# Mutating a nanobody against a Kazal-like domain

The target is a Kazal-like domain-containing protein from the fish group Protacanthopterygii, and the binder is a 116-residue nanobody.

Target sequence: MFVCILNVVSLYQRQCFPMCYNYQLPGCPFNFEPVCGSNGVTYANECVLCDTIRETRRKILIVKCGPC

Starting nanobody: QVQLVESGGGLVQPRGSLRLSCAASGFTHPIVYMSWYRQAPGKEREMVSTIKVSSGYSNYSDSVKGRFTISRDNAKNTVYLHMNSLKPEDTAVYYCNALTADPVPWGQGTQVTVSS

Modelled complex:
């Protein structure tokens, strides 16, 4: 479940905040529920996206469910 | 330029072993996860194994758990897939992937063929 906004700069494309506070694991589970990041990268699941935010310190939103 | 190069594939008998390698180069951002995928003829590409670079935490699909081991050489941006107890069902082109803050193109893959 995502908290989403309309991004007026991106012609009203929906962008959603990942719920990263739920993921405090040494690594993410192997579930395949892909999401497409605002950076054009497909993440295998939200947990992996959140790990990427933490490890890279980059702001990444979800632009759609499923692969990019 | 970002590049992933898979190697180590080949023809092997059932219950045999192979080690695949994936060399990553040209990355300007931290690699967060490295993963192996495979694609058999007429099938969709499927994730086989993944490793979190910072912690070494590893995971496997049910079809390979207990038979395959993923490992990484932290100094070289190289990941390995140690495949044991190979079965004909493991026949596929194996691709590695690297997850970072930027898109990464797929490499050419390496063919693994398991036949009697």
């Amino acid at each position: 479940m995502f908290v989403c906004i309309l991004n007026v700069v991106s012609l009203y494309q929906r962008q959603c905040f990942p719920m990263c506070y739920n993921y405090q694991l040494p690594g993410c589970p192997f579930n395949f529920e892909p999401v497409c990041g605002s950076n054009g990268v497909t993440y295998a699941n939200e947990c992996v996206l959140c790990d990427t935010i933490r490890e890279t310190r980059r702001k990444i939103l979800i632009v759609k469910c499923g692969p990019c | 330029q970002v590049q992933l190069v898979e190697s180590g594939g080949g023809l092997v008998q059932p219950r045999g072993s192979l080690r695949l390698s994936c060399a990553a180069s040209g990355f300007t951002h931290p690699i967060v996860y490295m993963s192996w995928y495979r694609q058999a003829p007429g099938k969709e590409r499927e994730m086989v194994s993944t490793i979190k670079v910072s912690s070494g935490y590893s995971n496997y699909s049910d079809s390979v758990k207990g038979r395959f081991t993923i490992s990484r050489d932290n100094a070289k941006n190289t990941v390995y897939l140690h495949m044991n107890s190979l079965k004909p069902e493991d026949t596929a082109v194996y691709y590695c992937n690297a997850l970072t803050a930027d898109p990464v193109p797929w490499g050419q893959g390496t063919q693994v063929t398991v036949s009697s």

The target's site comprises a loop (L25 to F30), a helix face (V48, D51, T52, E55, T56), strand residues V41 and Y43, and loop residues N39, R58 and I60. Numbering is sequential along each chain rather than antibody-specific.

All structures and outcomes are computed, with no experimental confirmation. Each step mutates the parent sequence, the best nanobody so far, and is compared with it.

## Step 1: A101→P

In CDR3, A101 packs against target T56 and R58, and its backbone hydrogen-bonds to target N39. Does proline fit?

Result: Computed binding goes down, and the parent stays. Proline keeps these contacts, but binder L99 loses target V48, perhaps because the stiffer loop settles differently.

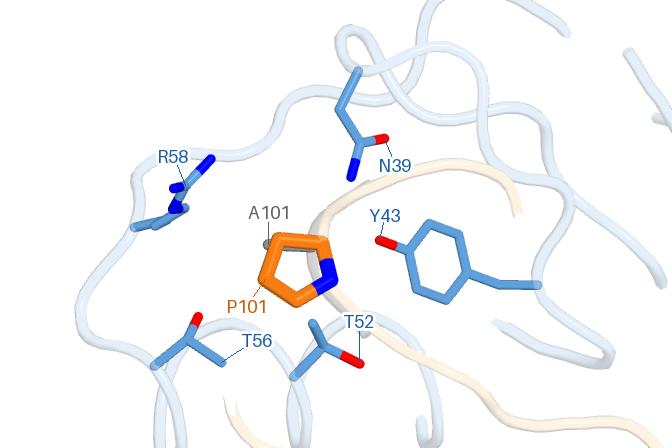
A101→P near target N39, T56 and R58, with the old side chain gray, the new one orange and target residues blue. In every panel, a dashed line is a polar contact in that particular model; the text counts only contacts that most of the models share.

## Step 2: Y33→R and Y57→M

CDR1's Y33 packs against target C28, V48 and D51, hydrogen-bonding to D51 and the C28 backbone. CDR2's Y57 rests on target P26 and G27. Can flexible chains replace both rings?

Result: A large predicted loss leaves the parent unchanged. No reliable binding arrangement emerges, and neither mutation can be blamed alone.

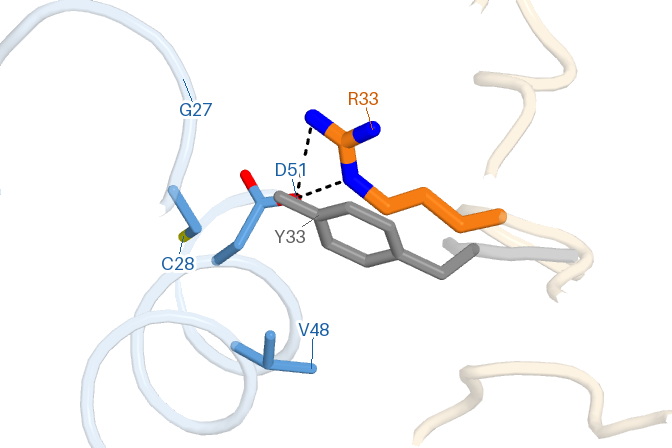
Y33→R beside target C28, V48 and D51.

## Step 3: N59→I

N59, in CDR2, lies against target F30. What does a nonpolar side chain do here?

Result: The variant is predicted to bind better and becomes the parent. Isoleucine probably suits the phenyl ring better than a polar amide does. Binder H29, P30 and Y33 gain packing on target R58, T56 and F30, respectively. Meanwhile, Y33 stops packing on target C28, and binder M47 and S61 leave target F30.

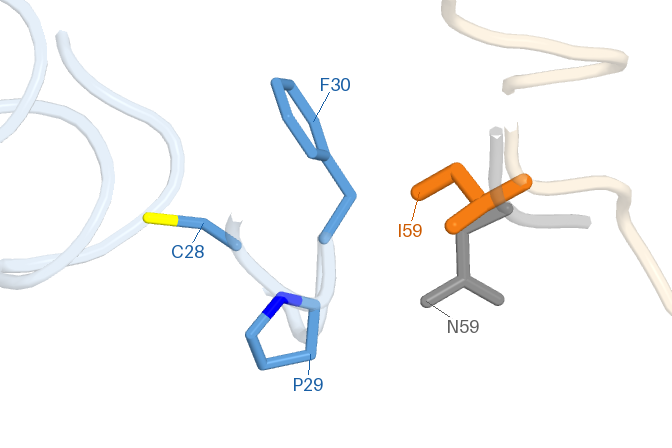
N59→I beside target P29 and F30.

## Step 4: Y33→H

Y33 now packs against target F30, V48 and D51, with both hydrogen bonds intact. Will a smaller polar ring serve?

Result: Histidine is predicted to be strongly deleterious and is dropped. The complex cannot be modelled confidently; the shorter side chain may fail to reach tyrosine's partners.

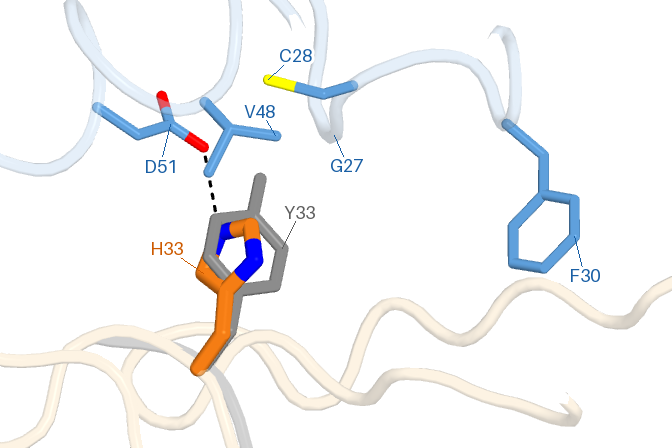
Y33→H near target C28, F30 and D51.

## Step 5: L99→V and T100→S

In CDR3, L99 touches target Y43 and V48, while the T100 backbone hydrogen-bonds to Y43. What happens when both shrink?

Result: Computed binding goes up, and both mutations carry forward. The contacts persist, and V99 adds target F30. Smaller side chains may seat the loop more snugly, though their contributions cannot be separated.

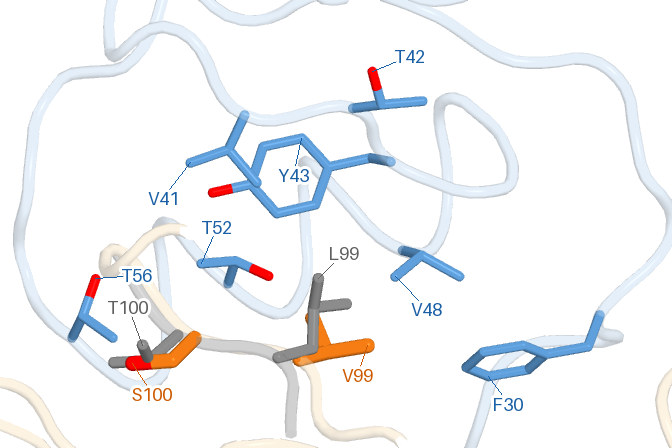
L99→V and T100→S near target F30, Y43 and V48.

## Step 6: P103→L

CDR3's P103 sits against target V41. How does leucine compare?

Result: It is predicted to bind worse, so proline stays. Leucine only grazes V41, which binder V104 now contacts. Binder H29 gains a hydrogen bond to target R58, but binder P30, V32 and V99 each lose a contact. Proline may help hold the loop's shape.

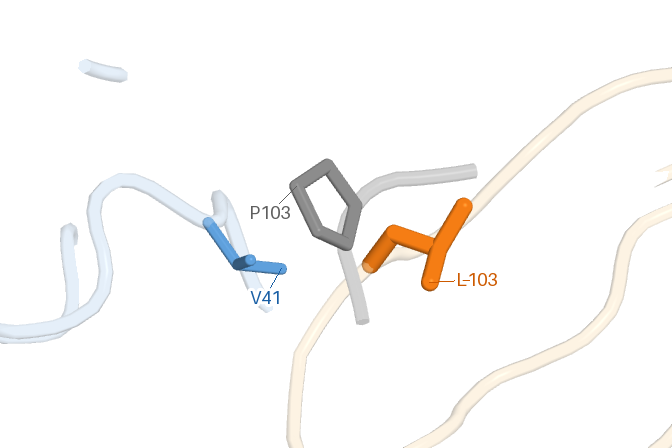
P103→L beside target V41.

## Step 7: Y57→R

Y57 covers target P26 and G27. Can arginine do the same?

Result: Computed binding falls, and tyrosine is kept. Arginine merely brushes P26. A flat ring probably suits this uncharged proline-glycine surface better than a flexible, charged chain.

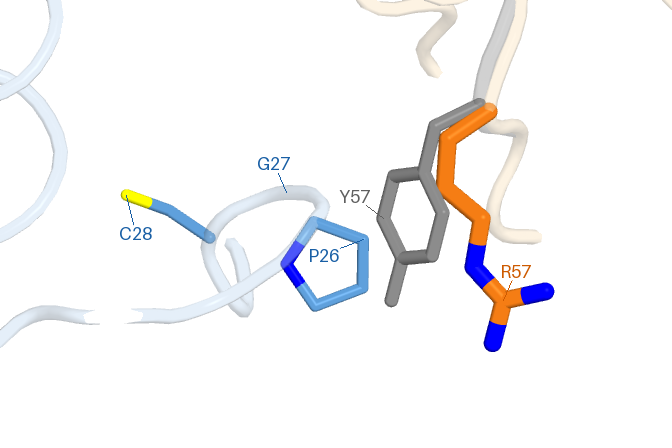
Y57→R beside target P26 and G27.

## Step 8: S35→Y and T50→V

CDR1's S35 scarcely reaches target F30, while CDR2's T50 packs against it. Does more hydrophobic surface help?

Result: The pair gives a predicted loss and is discarded. Both new residues pack against F30, so the contacts do not explain the outcome.

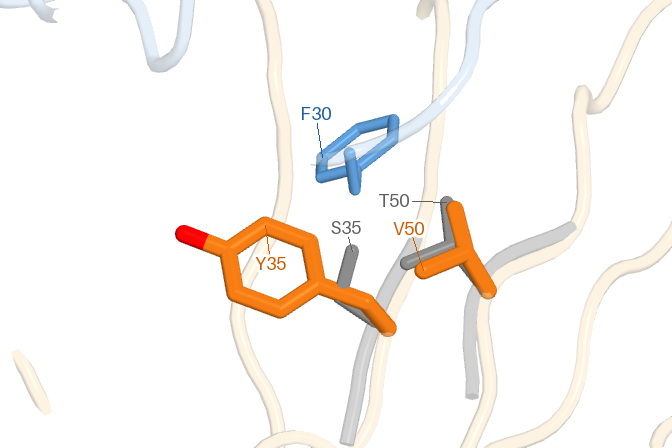
S35→Y and T50→V around target F30.

## Step 9: S100→V and D102→P

The S100 backbone bonds to target Y43, and nearby D102 skims target V41. How does CDR3 take two more restrictive residues?

Result: Computed binding drops sharply, and the parent stands. No dependable complex is predicted. Either mutation might distort the backbone that meets the target strand.

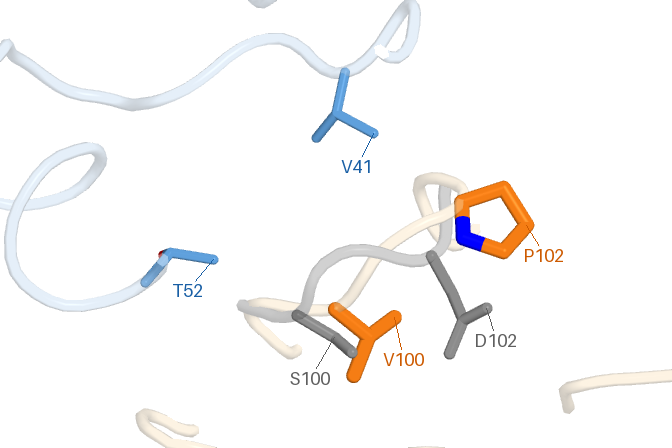
S100→V and D102→P, overlaid on the parent's pose, near target V41 and T52.

## Step 10: Y57→T

Y57 still lies across target P26 and G27. Is a small, uncharged residue enough?

Result: Threonine is predicted to be deleterious and is not retained. It makes only glancing contact with P26, probably lacking the ring's reach and breadth.

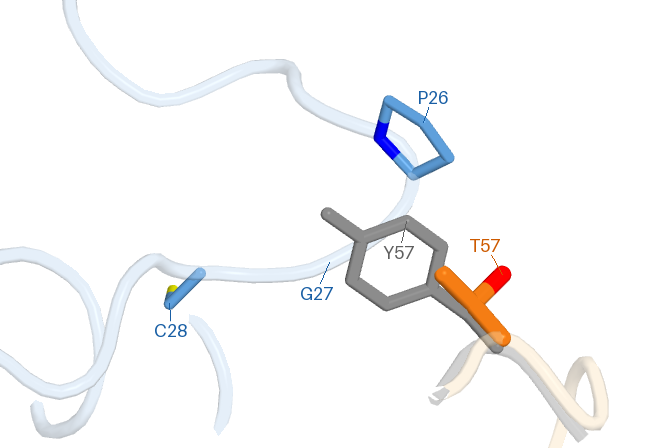
Y57→T beside target P26 and G27.

## Step 11: V99→I and A101→G

V99 touches target F30, Y43 and V48. A101 packs on target T56 and bonds through its backbone to target N39. What if one grows and the other shrinks?

Result: The variant is predicted to bind far worse, so the parent remains. I99 keeps only Y43, and neither G101 nor binder P30 packs on T56. Target R58 gains a hydrogen bond from the G101 backbone and a salt bridge with binder D102, but these apparently cannot offset the lost packing.

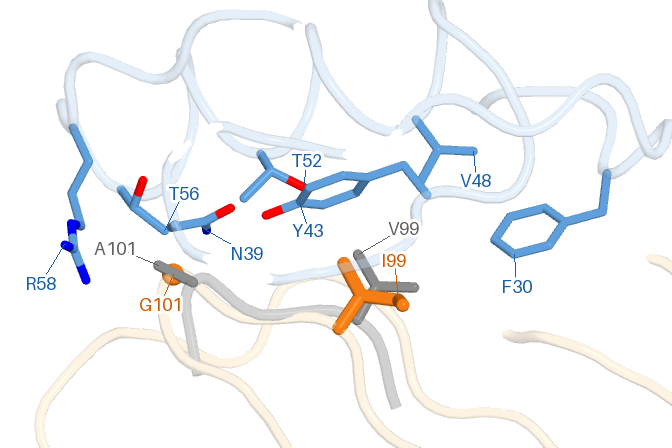
V99→I and A101→G near target F30, Y43, V48 and T56.

## Step 12: Y33→F and S54→N

Y33 hydrogen-bonds to target D51 and the C28 backbone, and CDR2's S54 to target E55. Can both hydroxyls go?

Result: A predicted loss keeps the parent in place. N54 preserves the E55 bond, while F33 packs against target C28, F30, V48 and D51 without hydrogen bonds. The missing tyrosine hydroxyl is a plausible cause, though it is not isolated and binder I59 also loses target P29.

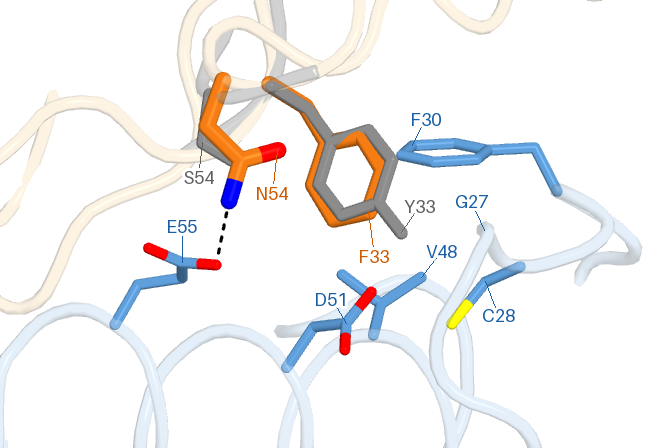
Y33→F and S54→N near target C28, D51 and E55.

## Step 13: S55→N and D102→E

In this parent, CDR2's S55 hardly touches target P26, and D102 only skims target V41. What do longer polar side chains bring?

Result: The pair is predicted to be beneficial and enters the parent sequence. N55 and binder K52 both hydrogen-bond to the P26 backbone, while E102 stays peripheral. The contacts point toward N55, but neither mutation is tested alone.

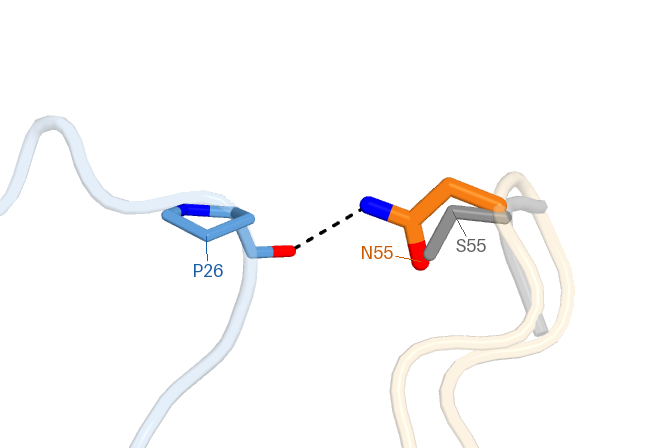
S55→N beside target P26.

## Step 14: T50→W and Y57→L

T50 touches target F30, and Y57 covers target P26 and G27. Can the aromatic bulk move to position 50?

Result: Computed binding declines, and both mutations are dropped. L57 keeps tyrosine's contacts, but W50 and binder Y33 pack on target C28 instead of F30, which binder V99 also loses. Tryptophan may crowd the cluster around F30.

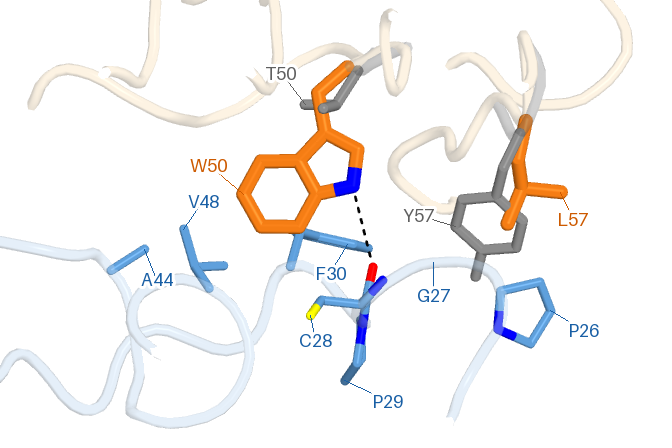
T50→W and Y57→L near target P26, G27, C28 and F30.

## Step 15: Y33→R and P103→Y

Y33 engages target C28, F30, V48 and D51, and P103 meets target V41. Could arginine pair with D51 while tyrosine covers V41?

Result: The variant is predicted to bind much worse and is set aside, with no trustworthy placement on the target. Both positions have been sensitive before, so either mutation could contribute.

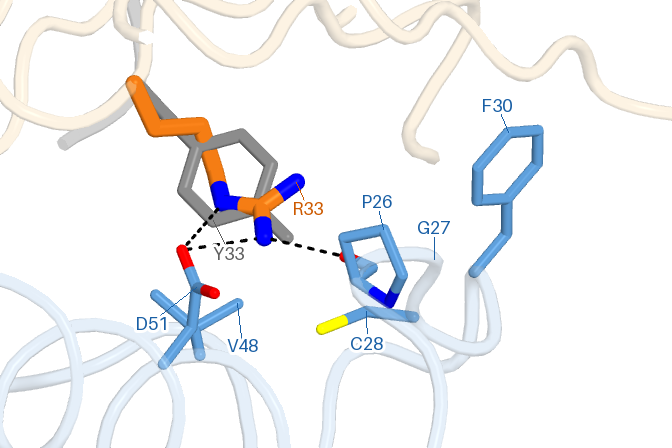
Y33→R near target C28, F30, V48 and D51.

## Step 16: P30→R and Y57→F

CDR1's P30 touches target T56, and Y57 rests on target P26 and G27. What follows from adding a charge and removing a hydroxyl?

Result: The pair is predicted to be neutral, and the parent is retained. R30 packs on target E55, and F57 keeps both contacts. This suggests that the ring matters more than the hydroxyl at 57, unless the mutations offset each other.

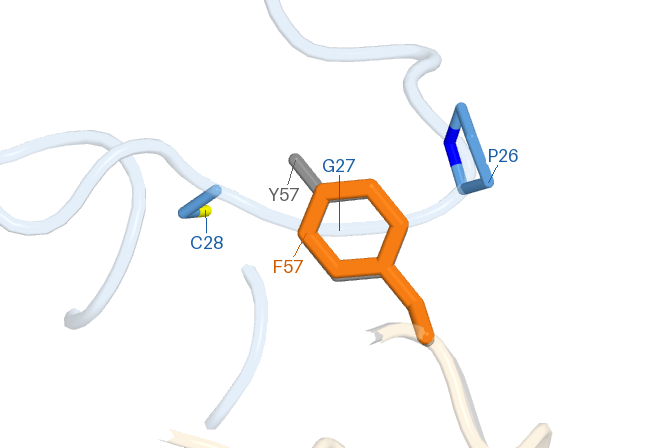
Y57→F beside target P26 and G27.

## The final design

The best design comes from step 13 and carries S55→N, N59→I, L99→V, T100→S and D102→E. It is predicted to bind far better than the starting nanobody, with a confidently modelled interface.

Final nanobody: QVQLVESGGGLVQPRGSLRLSCAASGFTHPIVYMSWYRQAPGKEREMVSTIKVSNGYSIYSDSVKGRFTISRDNAKNTVYLHMNSLKPEDTAVYYCNAVSAEPVPWGQGTQVTVSS

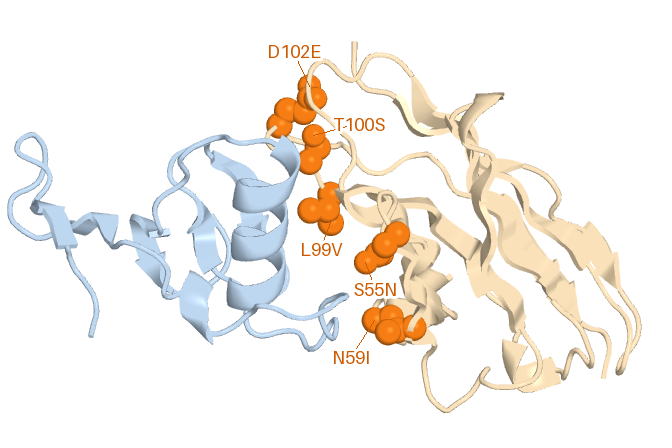
The final complex, with the target pale blue, the binder pale orange and mutated side chains as orange spheres.

## What this target wants

The predictions favor tyrosine at binder position 33, where it combines packing with hydrogen bonds to target D51 and the C28 backbone. Every variant replacing it fares worse. Around target F30, they favor modestly sized side chains: binder T50, I59 and V99.

Target P26 and G27 appear to prefer an aromatic ring at binder 57, with binder K52 and N55 bonding to the P26 backbone. On the target helix, binder V32 supplies packing, K52 forms salt bridges with D51 and E55, and S54 hydrogen-bonds to E55.

In CDR3, the predictions favor small S100 and A101, whose backbones bond to target Y43 and N39, and P103 against target V41. They disfavor proline at 101, leucine at 103, and arginine or threonine at 57. Paired mutations also suggest caution with bulk at 35 or 50, glycine at 101 and proline at 102.